Interviewer: The target is a DUF2283 domain-containing protein from a Chloroflexota bacterium: MEPVKFERQFRTPSSEGYYVTQGDERIGRVDLHFASDVVYATLVVEVDVDEDDVQDIIEQVDEELVLSADVPREDFLVTVYRGKDLGFYSDDFFGEEEEEDEEDF

The starting nanobody, numbered sequentially, is: QVQLQESGGGLVQAGGSLRLSCVASGRTAGLIRMVWFRQAPGKERKFVAAIGLETTDYAESVKGRFTISRDNAKNTVHLQMNSLKPEDTAVYYCHSRRRLRDIDYWGKGTQVTVSS

Designer: All structures and binding outcomes here come from computer modelling, not measurement.

Interviewer: The first trial changes binder Ile32 to Lys, in CDR1. Ile32 rests against target Val54 and Gln55, with a backbone hydrogen bond to Gln55.

Designer: Predicted binding is greatly reduced, and no reliable complex emerges. A charged tip probably suits this partly hydrophobic spot poorly.

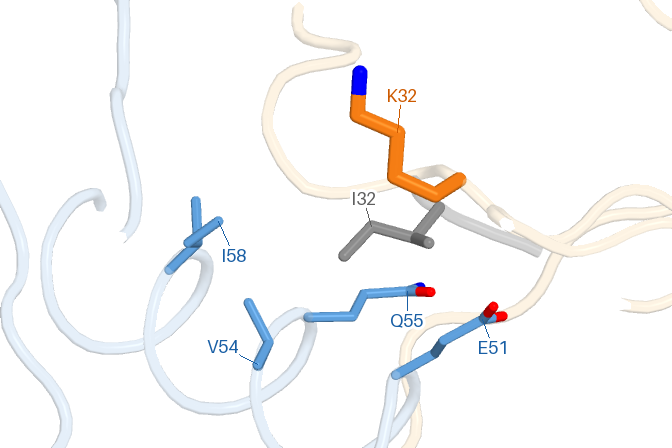
Ile32 to Lys near target Val54 and Gln55, with the old side chain gray, the new orange and target residues blue. These views use one predicted model apiece and draw its polar contacts as dashes; the text counts only contacts that most of the models share.

Interviewer: What about Leu53 to Asp, in CDR2? The leucine lies against target Glu51 and makes a backbone hydrogen bond with it.

Designer: It scores far below the parent, with its placement uncertain. Aspartate loses hydrophobic bulk and may repel Glu51.

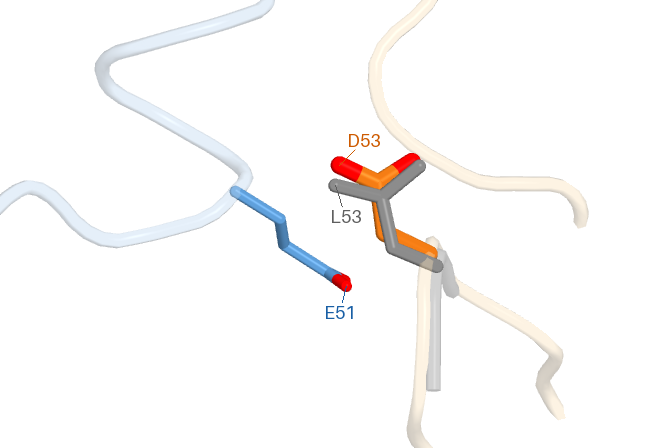
Leu53 to Asp, overlaid on the parent's pose, beside target Glu51.

Interviewer: And Leu53 to Arg, beside that same glutamate?

Designer: Computed binding again falls steeply, without a dependable pose. Both charges fare badly, suggesting this position prefers a nonpolar side chain.

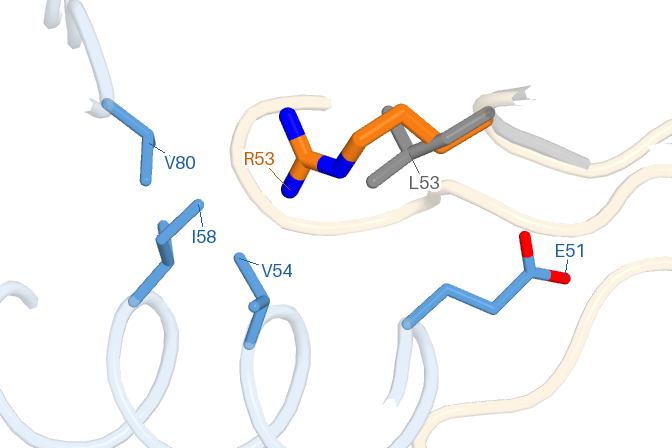
Leu53 to Arg, overlaid on the parent's pose, near target Glu51 and Val54.

Interviewer: In CDR3, Arg98 touches target Glu59 and forms a salt bridge with it. What does Arg98 to His do?

Designer: Predicted binding is improved, making this the new parent. Histidine still touches Glu59, without the bridge. Binder Leu53 now reaches target Val54, binder Glu54 pairs with target Arg82, and binder Arg99 meets target Gln55. Ile32's backbone bond and Arg99's bridge to target Asp53 disappear. The smaller residue may let the binder settle differently.

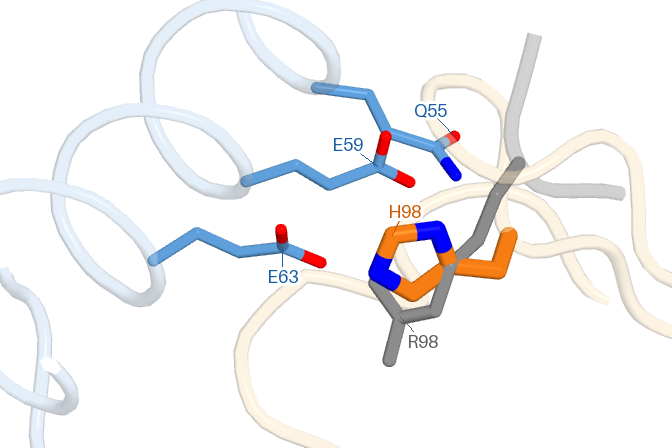
Arg98 to His, with target Gln55, Glu59 and Glu63.

Interviewer: Next is Ala29 to Ser, where the binder meets target Phe76.

Designer: Computed binding goes down. Serine keeps that contact, but its hydroxyl probably suits the aromatic neighbour less well than alanine's methyl.

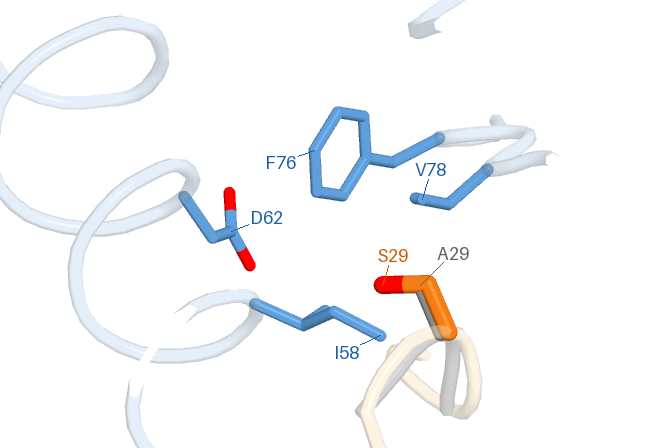
Ala29 to Ser, near target Ile58, Phe76 and Val78.

Interviewer: Ile32 now sits against target Glu51, Val54 and Gln55. How does Ile32 to Ala fare?

Designer: It scores far below the parent. Alanine only grazes Gln55. Binder Thr55 gains a hydrogen bond to Glu51, but the bridge to target Arg82 goes. Isoleucine apparently fills space that a methyl cannot.

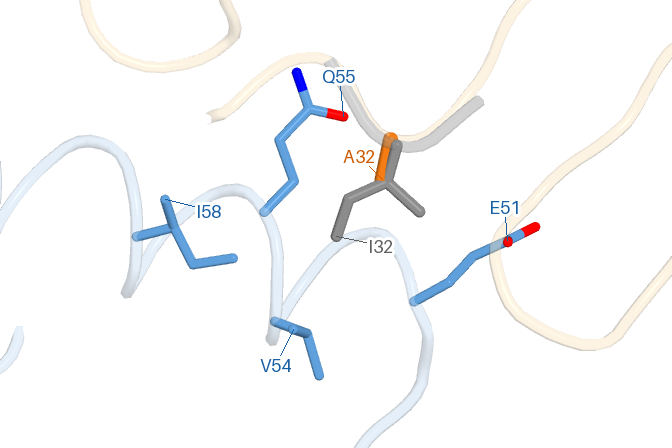
Ile32 to Ala, with target Glu51, Val54 and Gln55.

Interviewer: Then Arg99 to Lys? The arginine touches target Asp52, Gln55 and Asp56, bridges both aspartates, and has a backbone bond with Glu59.

Designer: That is predicted to be very harmful. Lysine keeps the bridges and backbone bond, losing only close packing against Asp56. The contacts hardly explain so large a drop, though arginine's broad, flat tip may fit better.

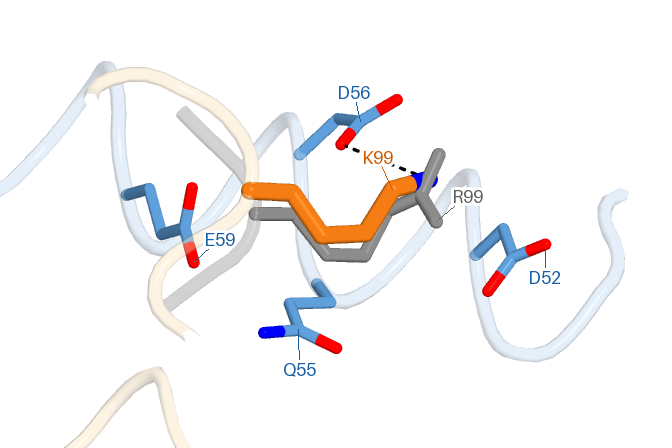
Arg99 to Lys, with target Asp52, Gln55, Asp56 and Glu59.

Interviewer: Binder Leu100 lies against target Glu59 and Glu63, with a backbone bond to Glu59. What about Leu100 to Val?

Designer: Predicted binding is reduced. Valine keeps its Glu59 contacts but touches target Asp56 instead of Glu63, perhaps because it has less reach.

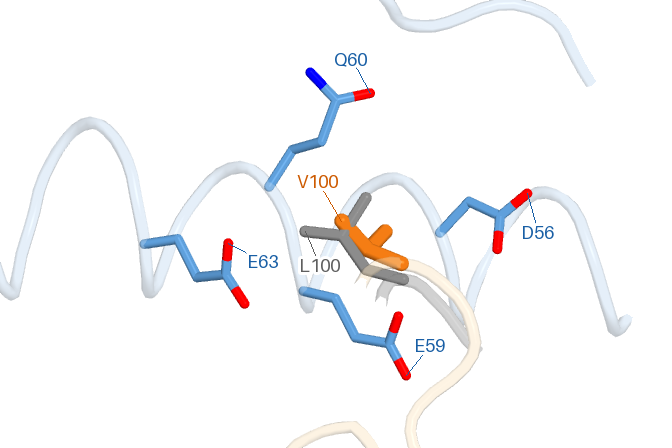
Leu100 to Val, with target Asp56, Glu59 and Glu63.

Interviewer: Back beside target Phe76, what happens with Ala29 to Arg?

Designer: Computed binding drops sharply, and the model finds no convincing arrangement. A long, charged side chain probably cannot fit this hydrophobic patch.

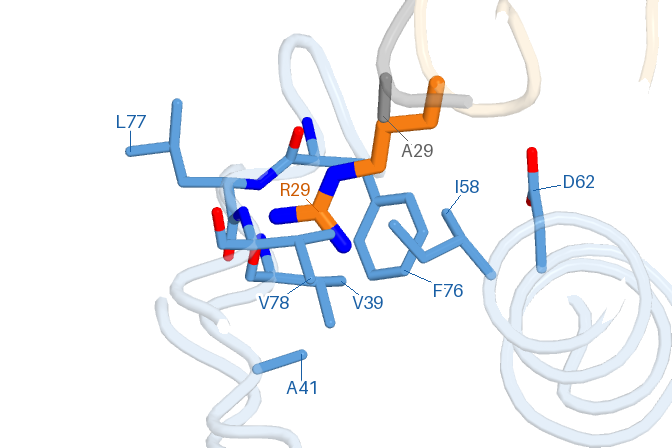
Ala29 to Arg, overlaid on the parent's pose, near target Ile58, Phe76 and Val78.

Interviewer: And Leu100 to Lys, where leucine meets those target glutamates?

Designer: It scores below the parent. Lysine holds on to Glu59, loses Glu63 and forms no salt bridge. Leucine's shape seems more useful here than a complementary charge.

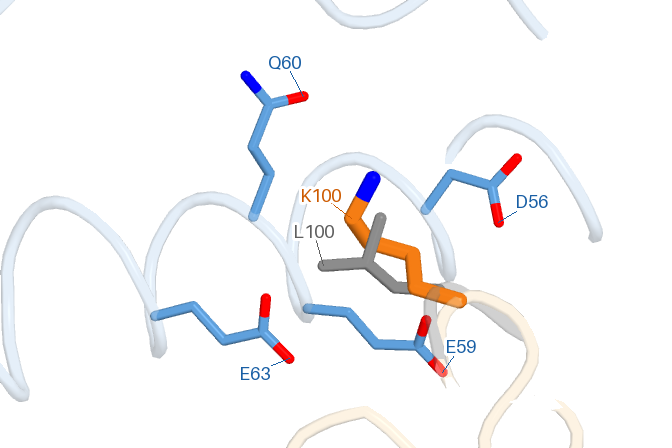
Leu100 to Lys, with target Glu59 and Glu63.

Interviewer: Binder Leu53 currently touches target Glu51 and Val54, with its backbone bond to Glu51. How does Leu53 to Met compare?

Designer: Computed binding goes up, and methionine is carried forward. The contacts are the same, so they don't explain the gain. A flexible, nonpolar chain may simply fit more snugly.

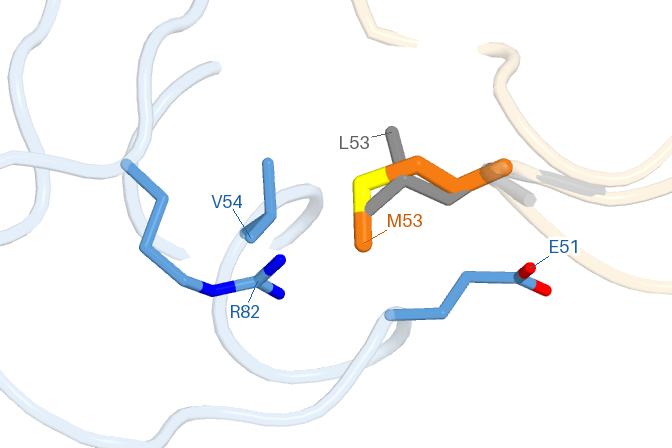
Leu53 to Met, with target Glu51, Val54 and Arg82.

Interviewer: What of Arg33 to Lys? Binder Arg33 forms a salt bridge with target Glu51.

Designer: Predicted binding is essentially unchanged, so the parent stays. Lysine only brushes Glu51 and target Gln55, suggesting the bridge contributes little.

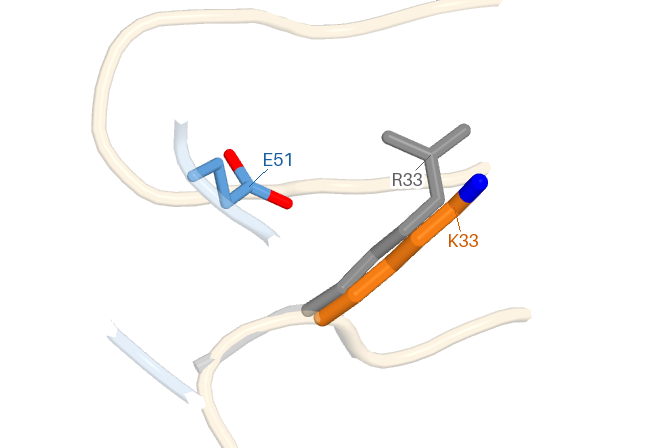
Arg33 to Lys, beside target Glu51.

Interviewer: This trial combines Met53 to Trp and Arg99 to His. Methionine touches target Glu51 and Val54, while arginine bridges target Asp52 and Asp56.

Designer: Together they are predicted to be harmful. Tryptophan keeps methionine's contacts, and binder Thr55 gains a hydrogen bond to Glu51. Histidine hydrogen-bonds to Asp56 but loses both bridges. That loss could matter, though neither edit is tested alone.

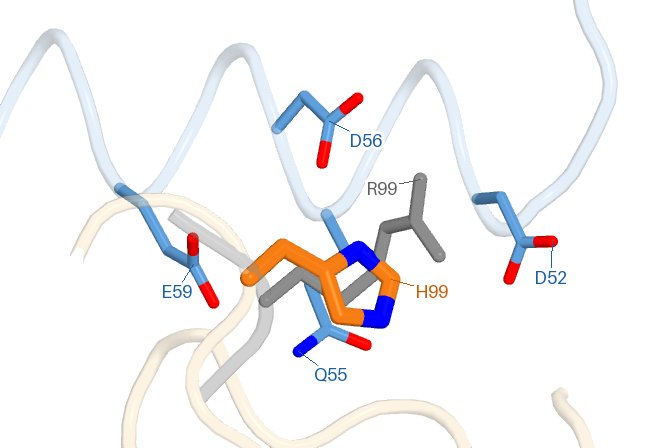
Arg99 to His, with target Asp52, Gln55, Asp56 and Glu59.

Interviewer: Now Thr56 to Ile with Arg97 to Asn. Binder Thr56 has no steady target contact, and Arg97 has a backbone bond with target Gln55.

Designer: The pair scores above the parent and replaces it. Ile56 also lacks lasting contact, while Asn97 keeps the backbone bond and adds a side-chain hydrogen bond to Gln55. That amide pairing is a plausible cause, but the edits' effects can't be separated.

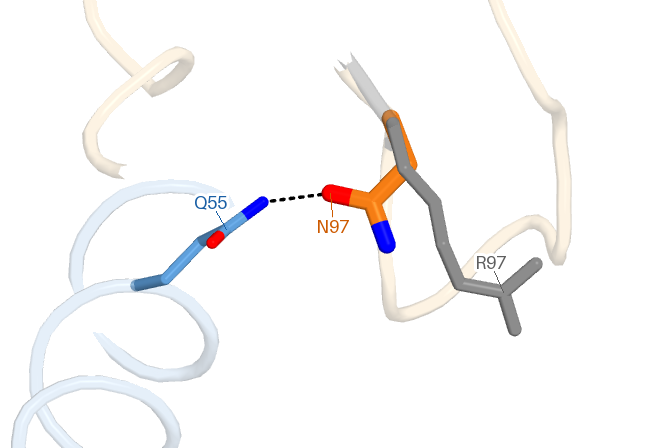
Arg97 to Asn, beside target Gln55.

Interviewer: What about Asp57 to Asn, at a CDR2 position with no regular target contact?

Designer: It is predicted to be harmless but no better, and isn't kept. Asparagine doesn't engage the target either, so the lost charge is probably too remote to matter.

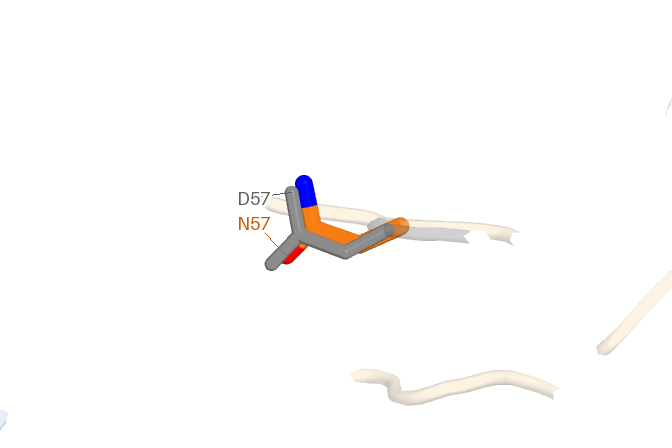
Asp57 to Asn, with no target residue close enough to show.

Interviewer: Binder Ile32 now touches target Glu51 and Gln55. What does Ile32 to Trp do?

Designer: Predicted binding is much reduced. Tryptophan touches target Ile58 instead. Binder Glu54 and Thr55 gain hydrogen bonds to Glu51, but Asn97 loses its side-chain bond to Gln55, and His98 loses the bonds it has in the parent to target Glu59 and Glu63. The bulky ring probably displaces CDR3.

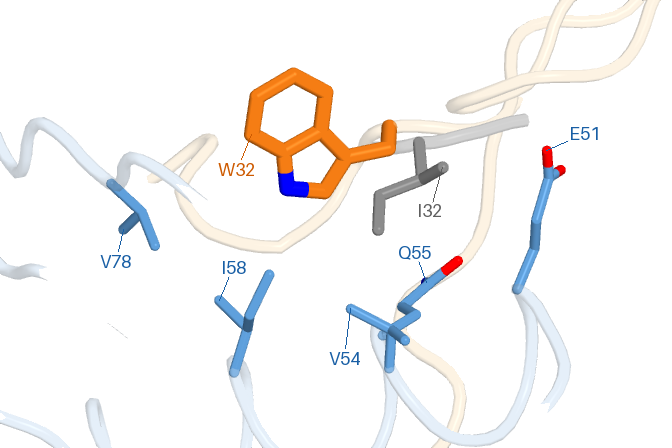
Ile32 to Trp, with target Glu51, Gln55 and Ile58.

Interviewer: And Arg33 to Tyr? In this parent, the arginine only skims target Glu51.

Designer: Computed binding goes down, although tyrosine touches and hydrogen-bonds to target Glu51 and Asp52. Binder Met53 also reaches target Val80. However, Ile32 loses Glu51, and binder Glu54 gains a backbone bond to Glu51 that comes with their negative charges close together. Those costs may outweigh the added contacts.

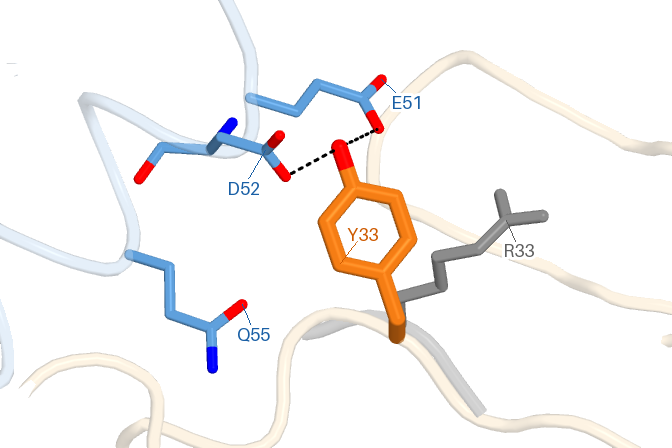
Arg33 to Tyr, with target Glu51, Asp52 and Gln55.

Interviewer: What about Asp57 to Asn together with Asp104 to Asn? Neither binder aspartate contacts the target consistently.

Designer: Predicted binding stays about level, and the parent stands. Neither asparagine makes steady contact. Removing negative charge away from the interface seems to offer little, even against this acidic target.

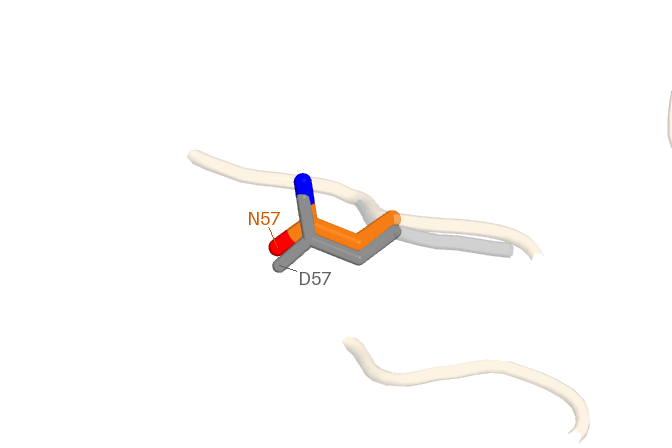
Asp57 to Asn, with no target residue within drawing range.

Interviewer: Which design is best overall?

Designer: The one carrying Leu53 to Met, Thr56 to Ile, Arg97 to Asn and Arg98 to His. Its predicted binding is far above the starting nanobody's, with a confidently modelled interface.

Its sequence is: QVQLQESGGGLVQAGGSLRLSCVASGRTAGLIRMVWFRQAPGKERKFVAAIGMETIDYAESVKGRFTISRDNAKNTVHLQMNSLKPEDTAVYYCHSNHRLRDIDYWGKGTQVTVSS

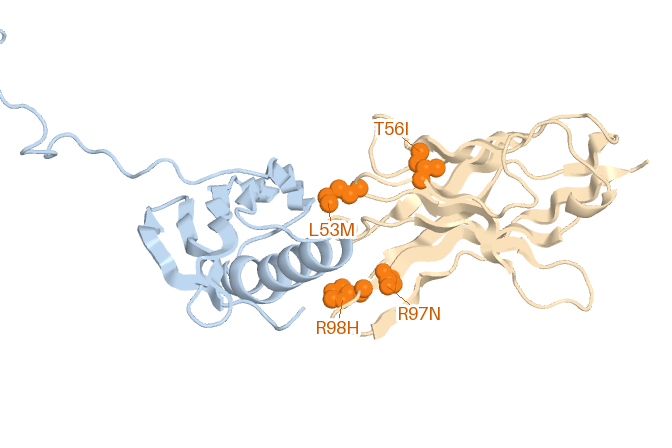
The final complex, with the target pale blue, the binder pale orange and changed side chains as orange spheres.

Interviewer: What does this target want from a binder?

Designer: The predictions favor a close fit along its acidic helix, from Glu51 to Glu63. On the binder, that means small, nonpolar Ala29 against target Phe76, medium-sized hydrophobic Ile32 against Glu51 and Gln55, and flexible Met53 against Glu51 and Val54.

In CDR3, they favor His98 by target Glu59 and Glu63, Arg99 bridging Asp52 and Asp56, and Leu100 lying along the helix. Asn97 bonds to Gln55, though its benefit is seen only alongside Ile56. Binder Arg27, Glu54 and Arg101 form salt bridges with target Asp62, Arg82 and Glu63 respectively, but no trial tests them.

The predictions argue against charge at binder positions 29, 32 and 53, a much smaller or larger residue at 32, and lysine at 99 or 100. Despite the target's acidity, neither added positive charge nor extra hydrogen bonds reliably improve computed binding.